# Minibinder variants against ethanolamine-phosphate cytidylyltransferase

The target was an ethanolamine-phosphate cytidylyltransferase from Pseudomonadota, possibly a single domain of the enzyme.

Target sequence: MGEAEPAQPVWIYVDVVCDLFHHGHVEFFRRARALGDRLVVGLVSDADVASYKPPPILSFAERRAVLQSCRHVDRVLDTPAPLHCTRAFLDQIGAHYVCHGDDMSEEHLLFWYGDLARTGGLRKVPYTTTISSREIVSRVVQRYMAGTLREG

Starting 73-residue minibinder: SSFLSEESDRRIESLLDPENREAFRALVERSKHRPFPFITHEDIDENLPDLDPEARAKVFAILDEEADRSGPV

Here is the predicted structure of the unmutated complex.
Amino acid sequence: MGEAEPAQPVWIYVDVVCDLFHHGHVEFFRRARALGDRLVVGLVSDADVASYKPPPILSFAERRAVLQSCRHVDRVLDTPAPLHCTRAFLDQIGAHYVCHGDDMSEEHLLFWYGDLARTGGLRKVPYTTTISSREIVSRVVQRYMAGTLREG
Amino acid sequence: SSFLSEESDRRIESLLDPENREAFRALVERSKHRPFPFITHEDIDENLPDLDPEARAKVFAILDEEADRSGPV
Repeated sequence: MGEAEPAQPVWIYVDVVCDLFHHGHVEFFRRARALGDRLVVGLVSDADVASYKPPPILSFAERRAVLQSCRHVDRVLDTPAPLHCTRAFLDQIGAHYVCHGDDMSEEHLLFWYGDLARTGGLRKVPYTTTISSREIVSRVVQRYMAGTLREG
Repeated sequence: SSFLSEESDRRIESLLDPENREAFRALVERSKHRPFPFITHEDIDENLPDLDPEARAKVFAILDEEADRSGPV
């Protein structure tokens, strides 16, 4: 056996909003990273989030700072995630696969991930959580209305 | 294609009177031809401007639930 170059790490890419960071995000990152050796995260801009759901509560900078401290995240992109993840984009950032939770329909997967979904560039992991940004906001509002949000 | 699931469509329509239901169905059909075929809160306010506040809040909640399943987390 001749001299072999060391195997290059397999990089997994995810694009996320990660508003009001919670354990569901942590588990998603852990599972996505486990598909390969390293995890790179792209953070969706406020404007792009607003194109399909209400704008984030936390700013882009606040959300990015949390991701940079997550132990399962090896790299956070310097610029916002593109709205559509393509093969060309993955090649540009040095990632091998894009990963998403298994809670998205095939139509939505094709919309966001196009050829990657059809050609084996997409991986799925379980994404089940009892918490979401909507649920966190709902709890805050309910406590405010009931007079139990603030302590004396 | 429509990004609103059949269940979400049914739930929203069940909250609407016949006139608003027709307006909503027309909006859904038009949305299929847009680059981003998602139905937003603004779409509802523009196309169903006389929707009562309770129905509006419920429609928005259904759209937000759909959106959570429709893009990056």

The site combined the target's aromatic Tyr52, Phe111 and Trp112, a strand and loop spanning Asp15 to Cys18, and charged residues such as Lys53 and Arg134. The binder met it with its N-terminus, a central loop, its fourth helix and its C-terminal tail.

All structures and binding outcomes here were computed, not measured. Each variant was built from the best design so far and compared with it. Changed residues belong to the binder, and the partners they touched belong to the target.

## Phenylalanine 3 to leucine, phenylalanine 36 to glutamate, arginine 69 to valine

Phe3 lay against His108 and Phe111, Phe36 against Leu83 and Phe111, and Arg69 grazed Asp103, Met104 and His108. The predicted verdict was reduced binding. No reliable pose emerged, possibly because glutamate put a charge against a hydrophobic patch.

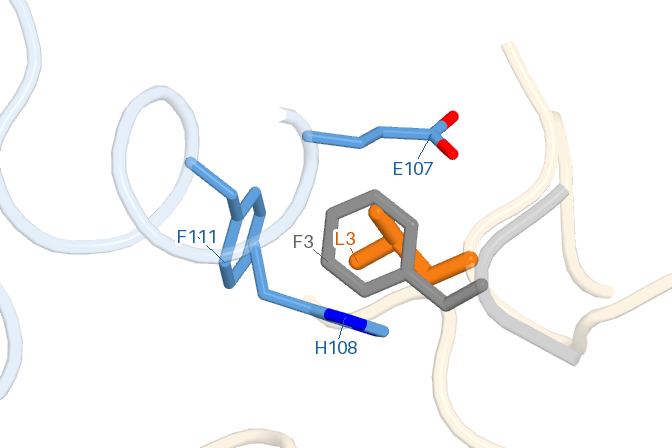
Phenylalanine 3 to leucine near Glu107, His108 and Phe111, with the old side chain gray, the new orange and target residues blue. Throughout, dashed lines are the polar contacts of just the one model drawn; some don't hold up in repeat predictions, and the text doesn't count them.

## Aspartate 17 to serine, aspartate 64 to arginine, proline 72 to arginine

The binder's Asp17 had no lasting contact, Asp64 touched Pro54, and Pro72 nestled among Asp15, Val16, Val44, Tyr52 and Trp112. Predicted binding moved downward, and placement became uncertain. Arginine's broad tip may have fitted poorly in proline's pocket.

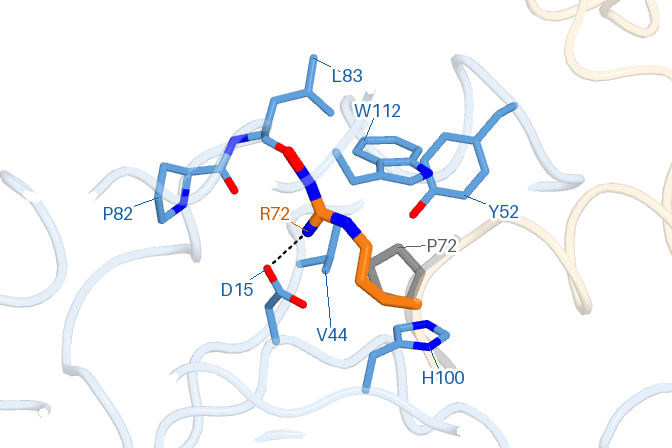
Proline 72 to arginine near Asp15, Tyr52 and Trp112.

## Serine 1 to glycine, phenylalanine 3 to leucine

Ser1 hydrogen-bonded to Glu107, and Phe3 rested on His108 and Phe111. The modelled interaction was essentially unaffected. Gly1 lost the bond, Leu3 packed against Glu107, His108 and Phe111, and the binder's Ser70 gained a hydrogen bond to His108. Leucine's tolerance here suggested that the first variant had suffered from its other changes.

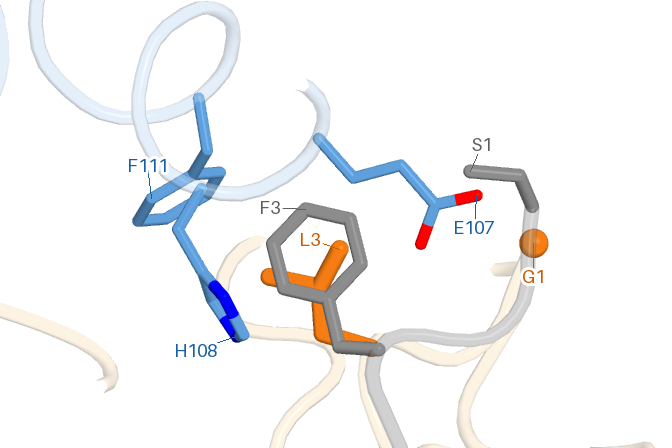
Serine 1 to glycine and phenylalanine 3 to leucine near Glu107, His108 and Phe111.

## Aspartate 64 to histidine, valine 73 to leucine

Asp64 touched Pro54, while Val73 contacted Phe28 and Tyr127 and made backbone hydrogen bonds with Val17 and Cys18. Together, the changes appeared to disfavor predicted binding. Without a dependable pose, neither could be singled out.

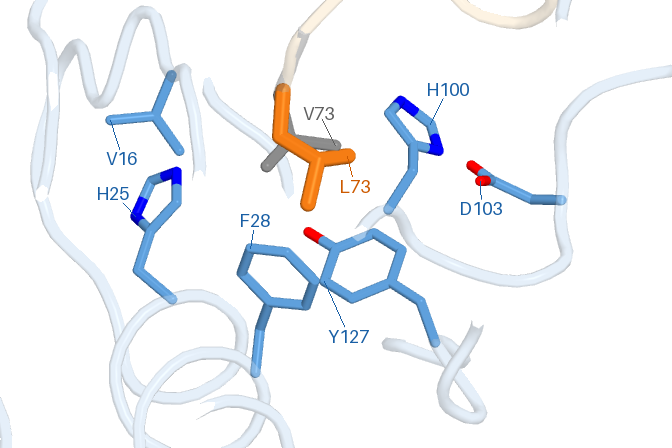
Valine 73 to leucine near Val16, Phe28 and Tyr127.

## Proline 37 to lysine, valine 73 to leucine

Pro37 sat on Phe111, and Val73 held the tail against Phe28 and Tyr127. This variant was expected to bind less avidly, and its pose was unresolved. Leu73 had now featured in two losses, hinting that valine's branching near the backbone suited this spot.

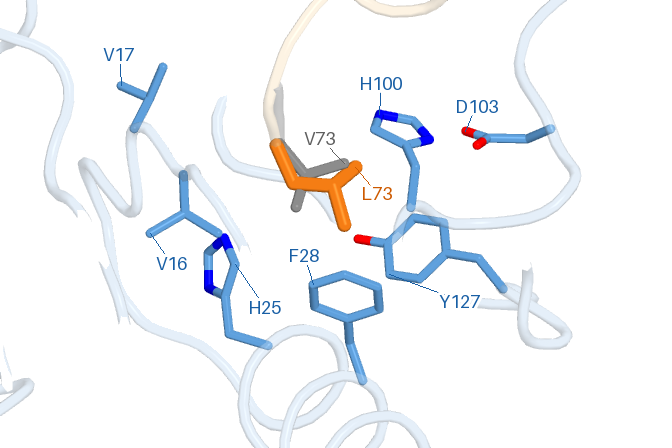
Valine 73 to leucine near Val17, Phe28 and Tyr127.

## Serine 1 to arginine, aspartate 64 to leucine, aspartate 68 to proline

Ser1 bonded to Glu107, Asp64 met Pro54, and Asp68 formed a salt bridge with Arg134. The changes impaired modelled binding, leaving no convincing pose. Proline removed a charge and may have distorted the fourth helix.

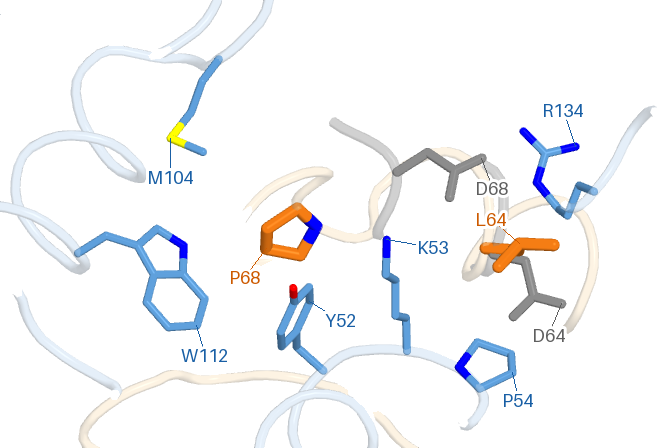
Aspartate 64 to leucine and aspartate 68 to proline, overlaid on the earlier pose near Lys53, Pro54 and Arg134.

## Phenylalanine 3 to aspartate, aspartate 64 to tyrosine, aspartate 68 to glycine

Phe3 touched His108 and Phe111, Asp64 touched Pro54, and Asp68 paired with Arg134. The computed verdict was weaker binding, with no trustworthy placement. Glycine could have loosened the helix, and Asp3 might have been repelled by the target's Glu107.

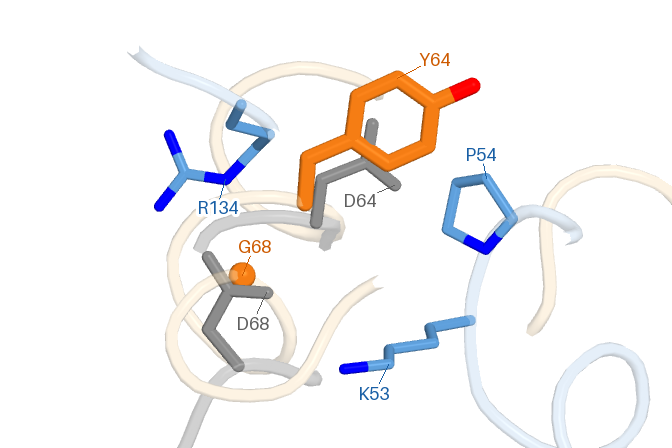
Aspartate 64 to tyrosine and aspartate 68 to glycine, overlaid on the earlier pose near Lys53, Pro54 and Arg134.

## Proline 35 to leucine, phenylalanine 38 to isoleucine, alanine 67 to serine

Pro35 brushed Phe111, Phe38 lay among Tyr52, Phe111 and Trp112, and Ala67 met Lys53. Predicted binding fell, and no clear pose formed. Isoleucine perhaps could not replace a flat ring among three aromatic partners.

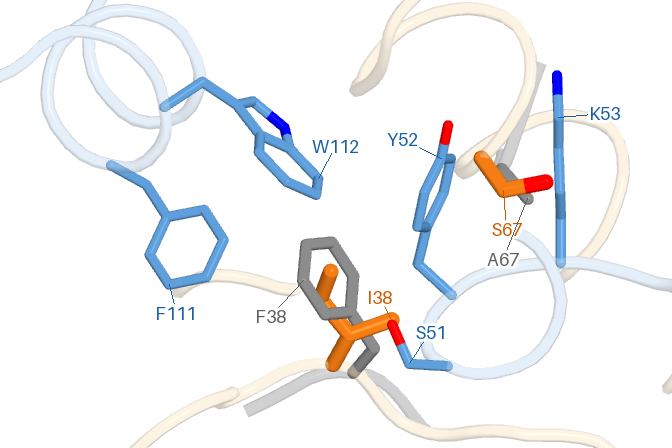
Phenylalanine 38 to isoleucine and alanine 67 to serine near Tyr52, Lys53, Phe111 and Trp112.

## Phenylalanine 38 to leucine, serine 70 to alanine, proline 72 to arginine

Phe38 occupied the aromatic cluster, Ser70 touched His108 and bonded through backbone to Trp112, and Pro72 filled the pocket beside Asp15. The modelled interaction suffered and could not be placed reliably. Either the missing ring or the bulky arginine might explain this.

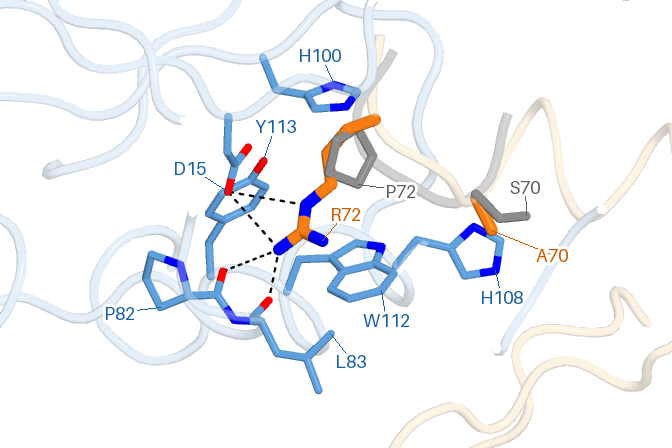
Serine 70 to alanine and proline 72 to arginine near Asp15, His108 and Trp112.

## Glutamate 65 to isoleucine, aspartate 68 to tyrosine, arginine 69 to serine

Glu65 grazed Arg134, Asp68 paired with it, and Arg69 lightly touched Asp103, Met104 and His108. The combination appeared unfavorable for computed binding, without a settled pose. Removing two acids beside Arg134 plausibly cost electrostatic attraction.

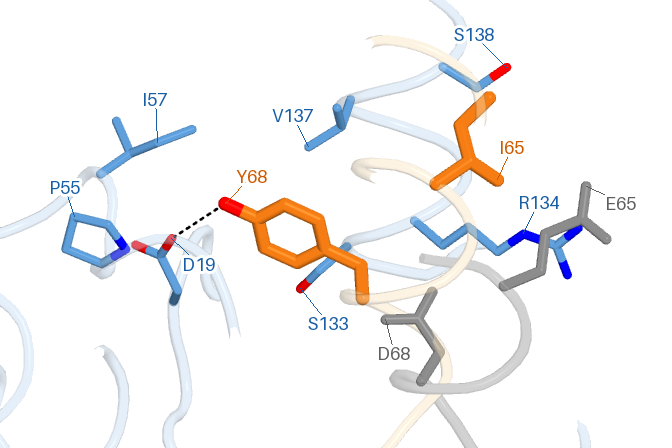
Glutamate 65 to isoleucine and aspartate 68 to tyrosine near Ser133, Arg134 and Val137.

## Serine 2 to arginine, phenylalanine 3 to glutamate

Ser2 skimmed Glu107, and Phe3 covered His108 and Phe111. The variant was predicted to bind less tightly, and its placement was doubtful. Like aspartate earlier, glutamate at position 3 may have been unwelcome beside Glu107 and Phe111.

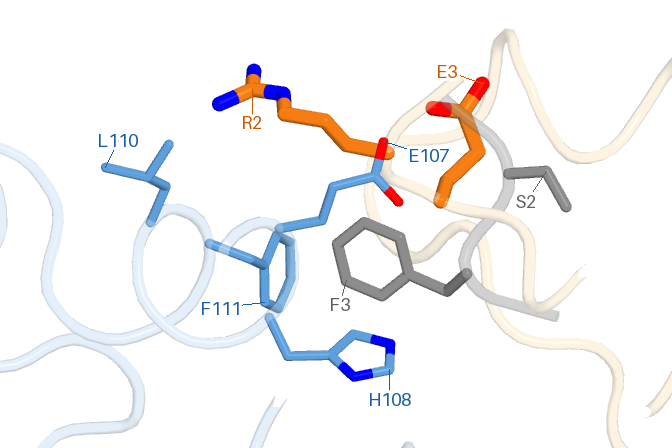
Serine 2 to arginine and phenylalanine 3 to glutamate, overlaid on the earlier pose near Glu107 and Phe111.

## Phenylalanine 3 to tyrosine, proline 37 to methionine, phenylalanine 38 to leucine

All three original residues touched Phe111, with Phe38 also reaching Tyr52 and Trp112. The changes weakened modelled binding and yielded no credible pose. Every replacement of Pro37 or Phe38 had accompanied a loss, suggesting that loop rigidity and the ring mattered, though neither was tested alone.

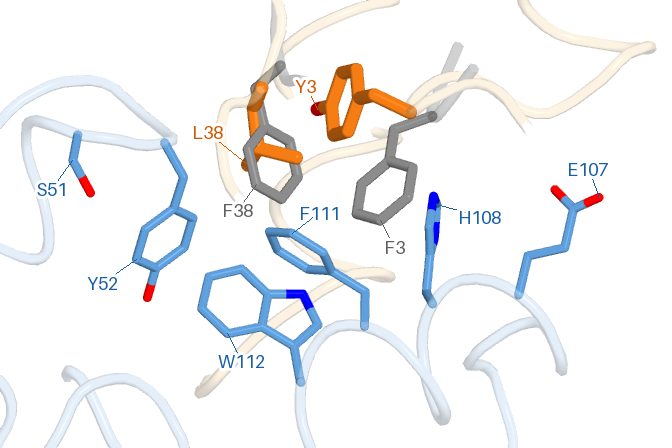
Phenylalanine 3 to tyrosine and phenylalanine 38 to leucine near Tyr52, His108, Phe111 and Trp112.

## Serine 70 to glutamate, proline 72 to lysine

Ser70 rested on His108, and Pro72 sat among Asp15, Val16, Val44, Tyr52 and Trp112. The predicted verdict was greatly improved binding, and both changes were carried forward.

Glu70 hydrogen-bonded to His108 and to the side chain and backbone of Ser105. Lys72 kept most of proline's packing while adding a salt bridge with Asp15 and a hydrogen bond to the Leu83 backbone. Elsewhere, the binder's Asp68 gained a salt bridge with Lys53. Both longer side chains apparently reached unused polar partners, with slender lysine perhaps fitting where arginine had not. Their separate contributions remained unknown.

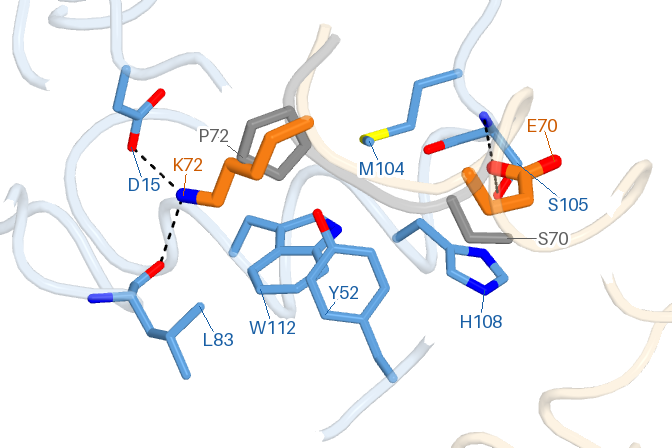
Serine 70 to glutamate and proline 72 to lysine near Asp15, Leu83, Ser105 and His108.

## Phenylalanine 3 to leucine, aspartate 64 to tryptophan, valine 73 to isoleucine

Phe3 contacted Glu107, His108 and Phe111, Asp64 touched Pro54, and Val73 lay among Val16, Phe28, His100 and Tyr127. Predicted binding moved upward, and all three changes were kept.

Trp64 spanned Pro54 and Arg134, probably offering more surface to bury. Ile73 retained valine's branching and packing partners, though only the backbone bond to Cys18 persisted. Leu3 made only slight contact, while the binder's Pro37 gained contact with His108 and Phe36 lost Leu83. Earlier losses involving position 64, including aromatic replacements, may have reflected their accompanying changes.

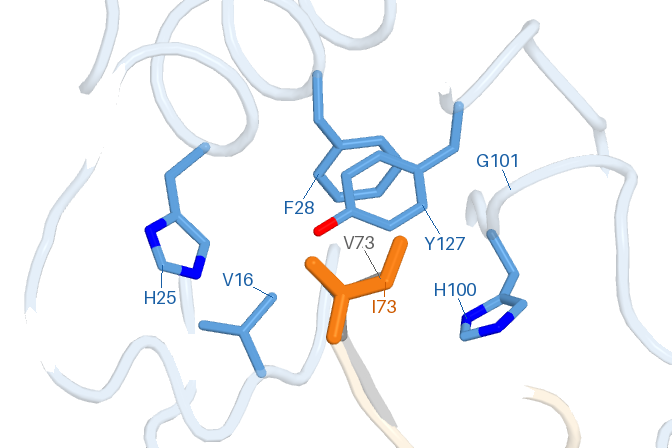
Valine 73 to isoleucine near Val16, Phe28, His100 and Tyr127.

## Serine 2 to glycine, proline 35 to asparagine, glutamate 65 to aspartate

Ser2 grazed Glu107, Pro35 grazed Phe111, and Glu65 leaned on Arg134. The modelled interaction benefited, making this the best design so far.

Gly2 and Asn35 stayed peripheral. Asp65 formed a salt bridge with Arg134 as Asp68 lost its own, and Trp64 added contact with Ser133. The shorter acid may have aligned better with the arginine, although an exchanged bridge did not clearly explain the gain.

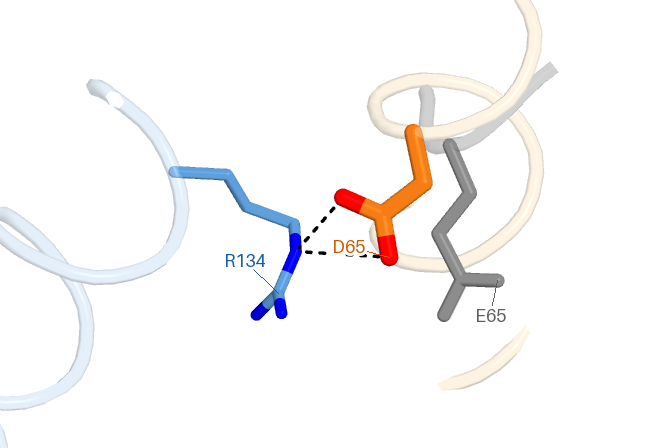
Glutamate 65 to aspartate beside Arg134.

## Leucine 3 to methionine, arginine 69 to lysine

Leu3 brushed His108, and Arg69 lay against Asp103. The pair appeared about neutral for predicted binding and was not kept. Met3 remained marginal, while Lys69 hydrogen-bonded to the Asp103 backbone. Both changes preserved side-chain character, which probably limited their effect.

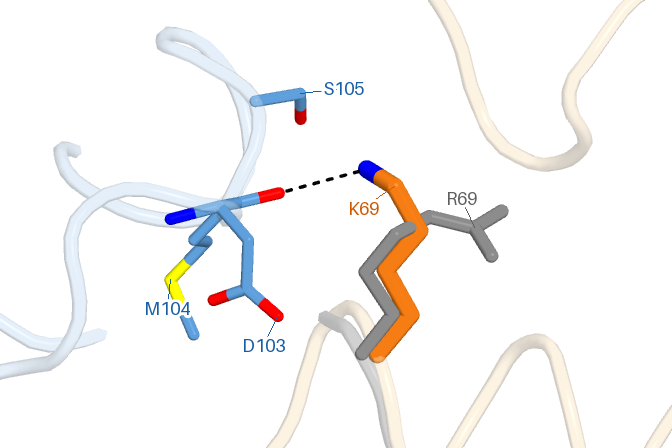
Arginine 69 to lysine near Asp103, Met104 and Ser105.

## The resulting design

The best design overall carried Gly2, Leu3, Asn35, Trp64, Asp65, Glu70, Lys72 and Ile73. It was predicted to bind far better than the start, with a confidently modelled interface.

Final sequence: SGLLSEESDRRIESLLDPENREAFRALVERSKHRNFPFITHEDIDENLPDLDPEARAKVFAILWDEADREGKI

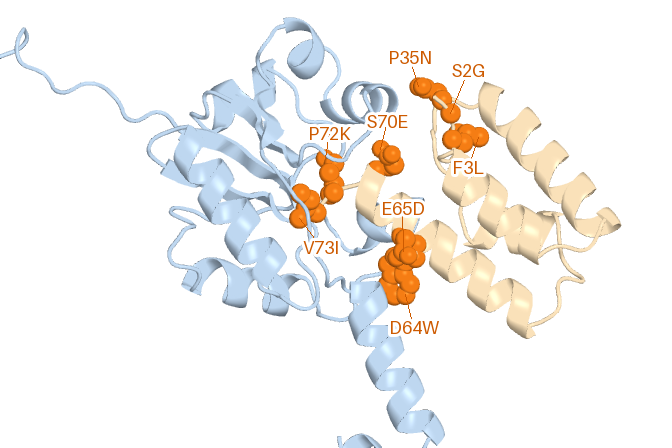
The final complex, with the target pale blue, the binder pale orange and side chains differing from the start as orange spheres.

## What the predictions favored

The binder's fourth helix and tail carried most of the interface. The predictions favored lysine at 72 reaching the target's Asp15, glutamate at 70 bonding to Ser105 and His108, and valine or isoleucine at 73 against Phe28 and Tyr127. They also favored tryptophan at 64 across Pro54 and Arg134, with aspartates at 65 and 68 facing Arg134 and Lys53. In the central loop, Phe36, Pro37 and Phe38 covered the target's aromatic patch, while the N-terminus contributed little.

Changes to avoid, all inferred from combined changes, were arginine at 72, leucine at 73, acids at 3 or 36, replacement of Pro37 or Phe38, and loss of the acid at 68.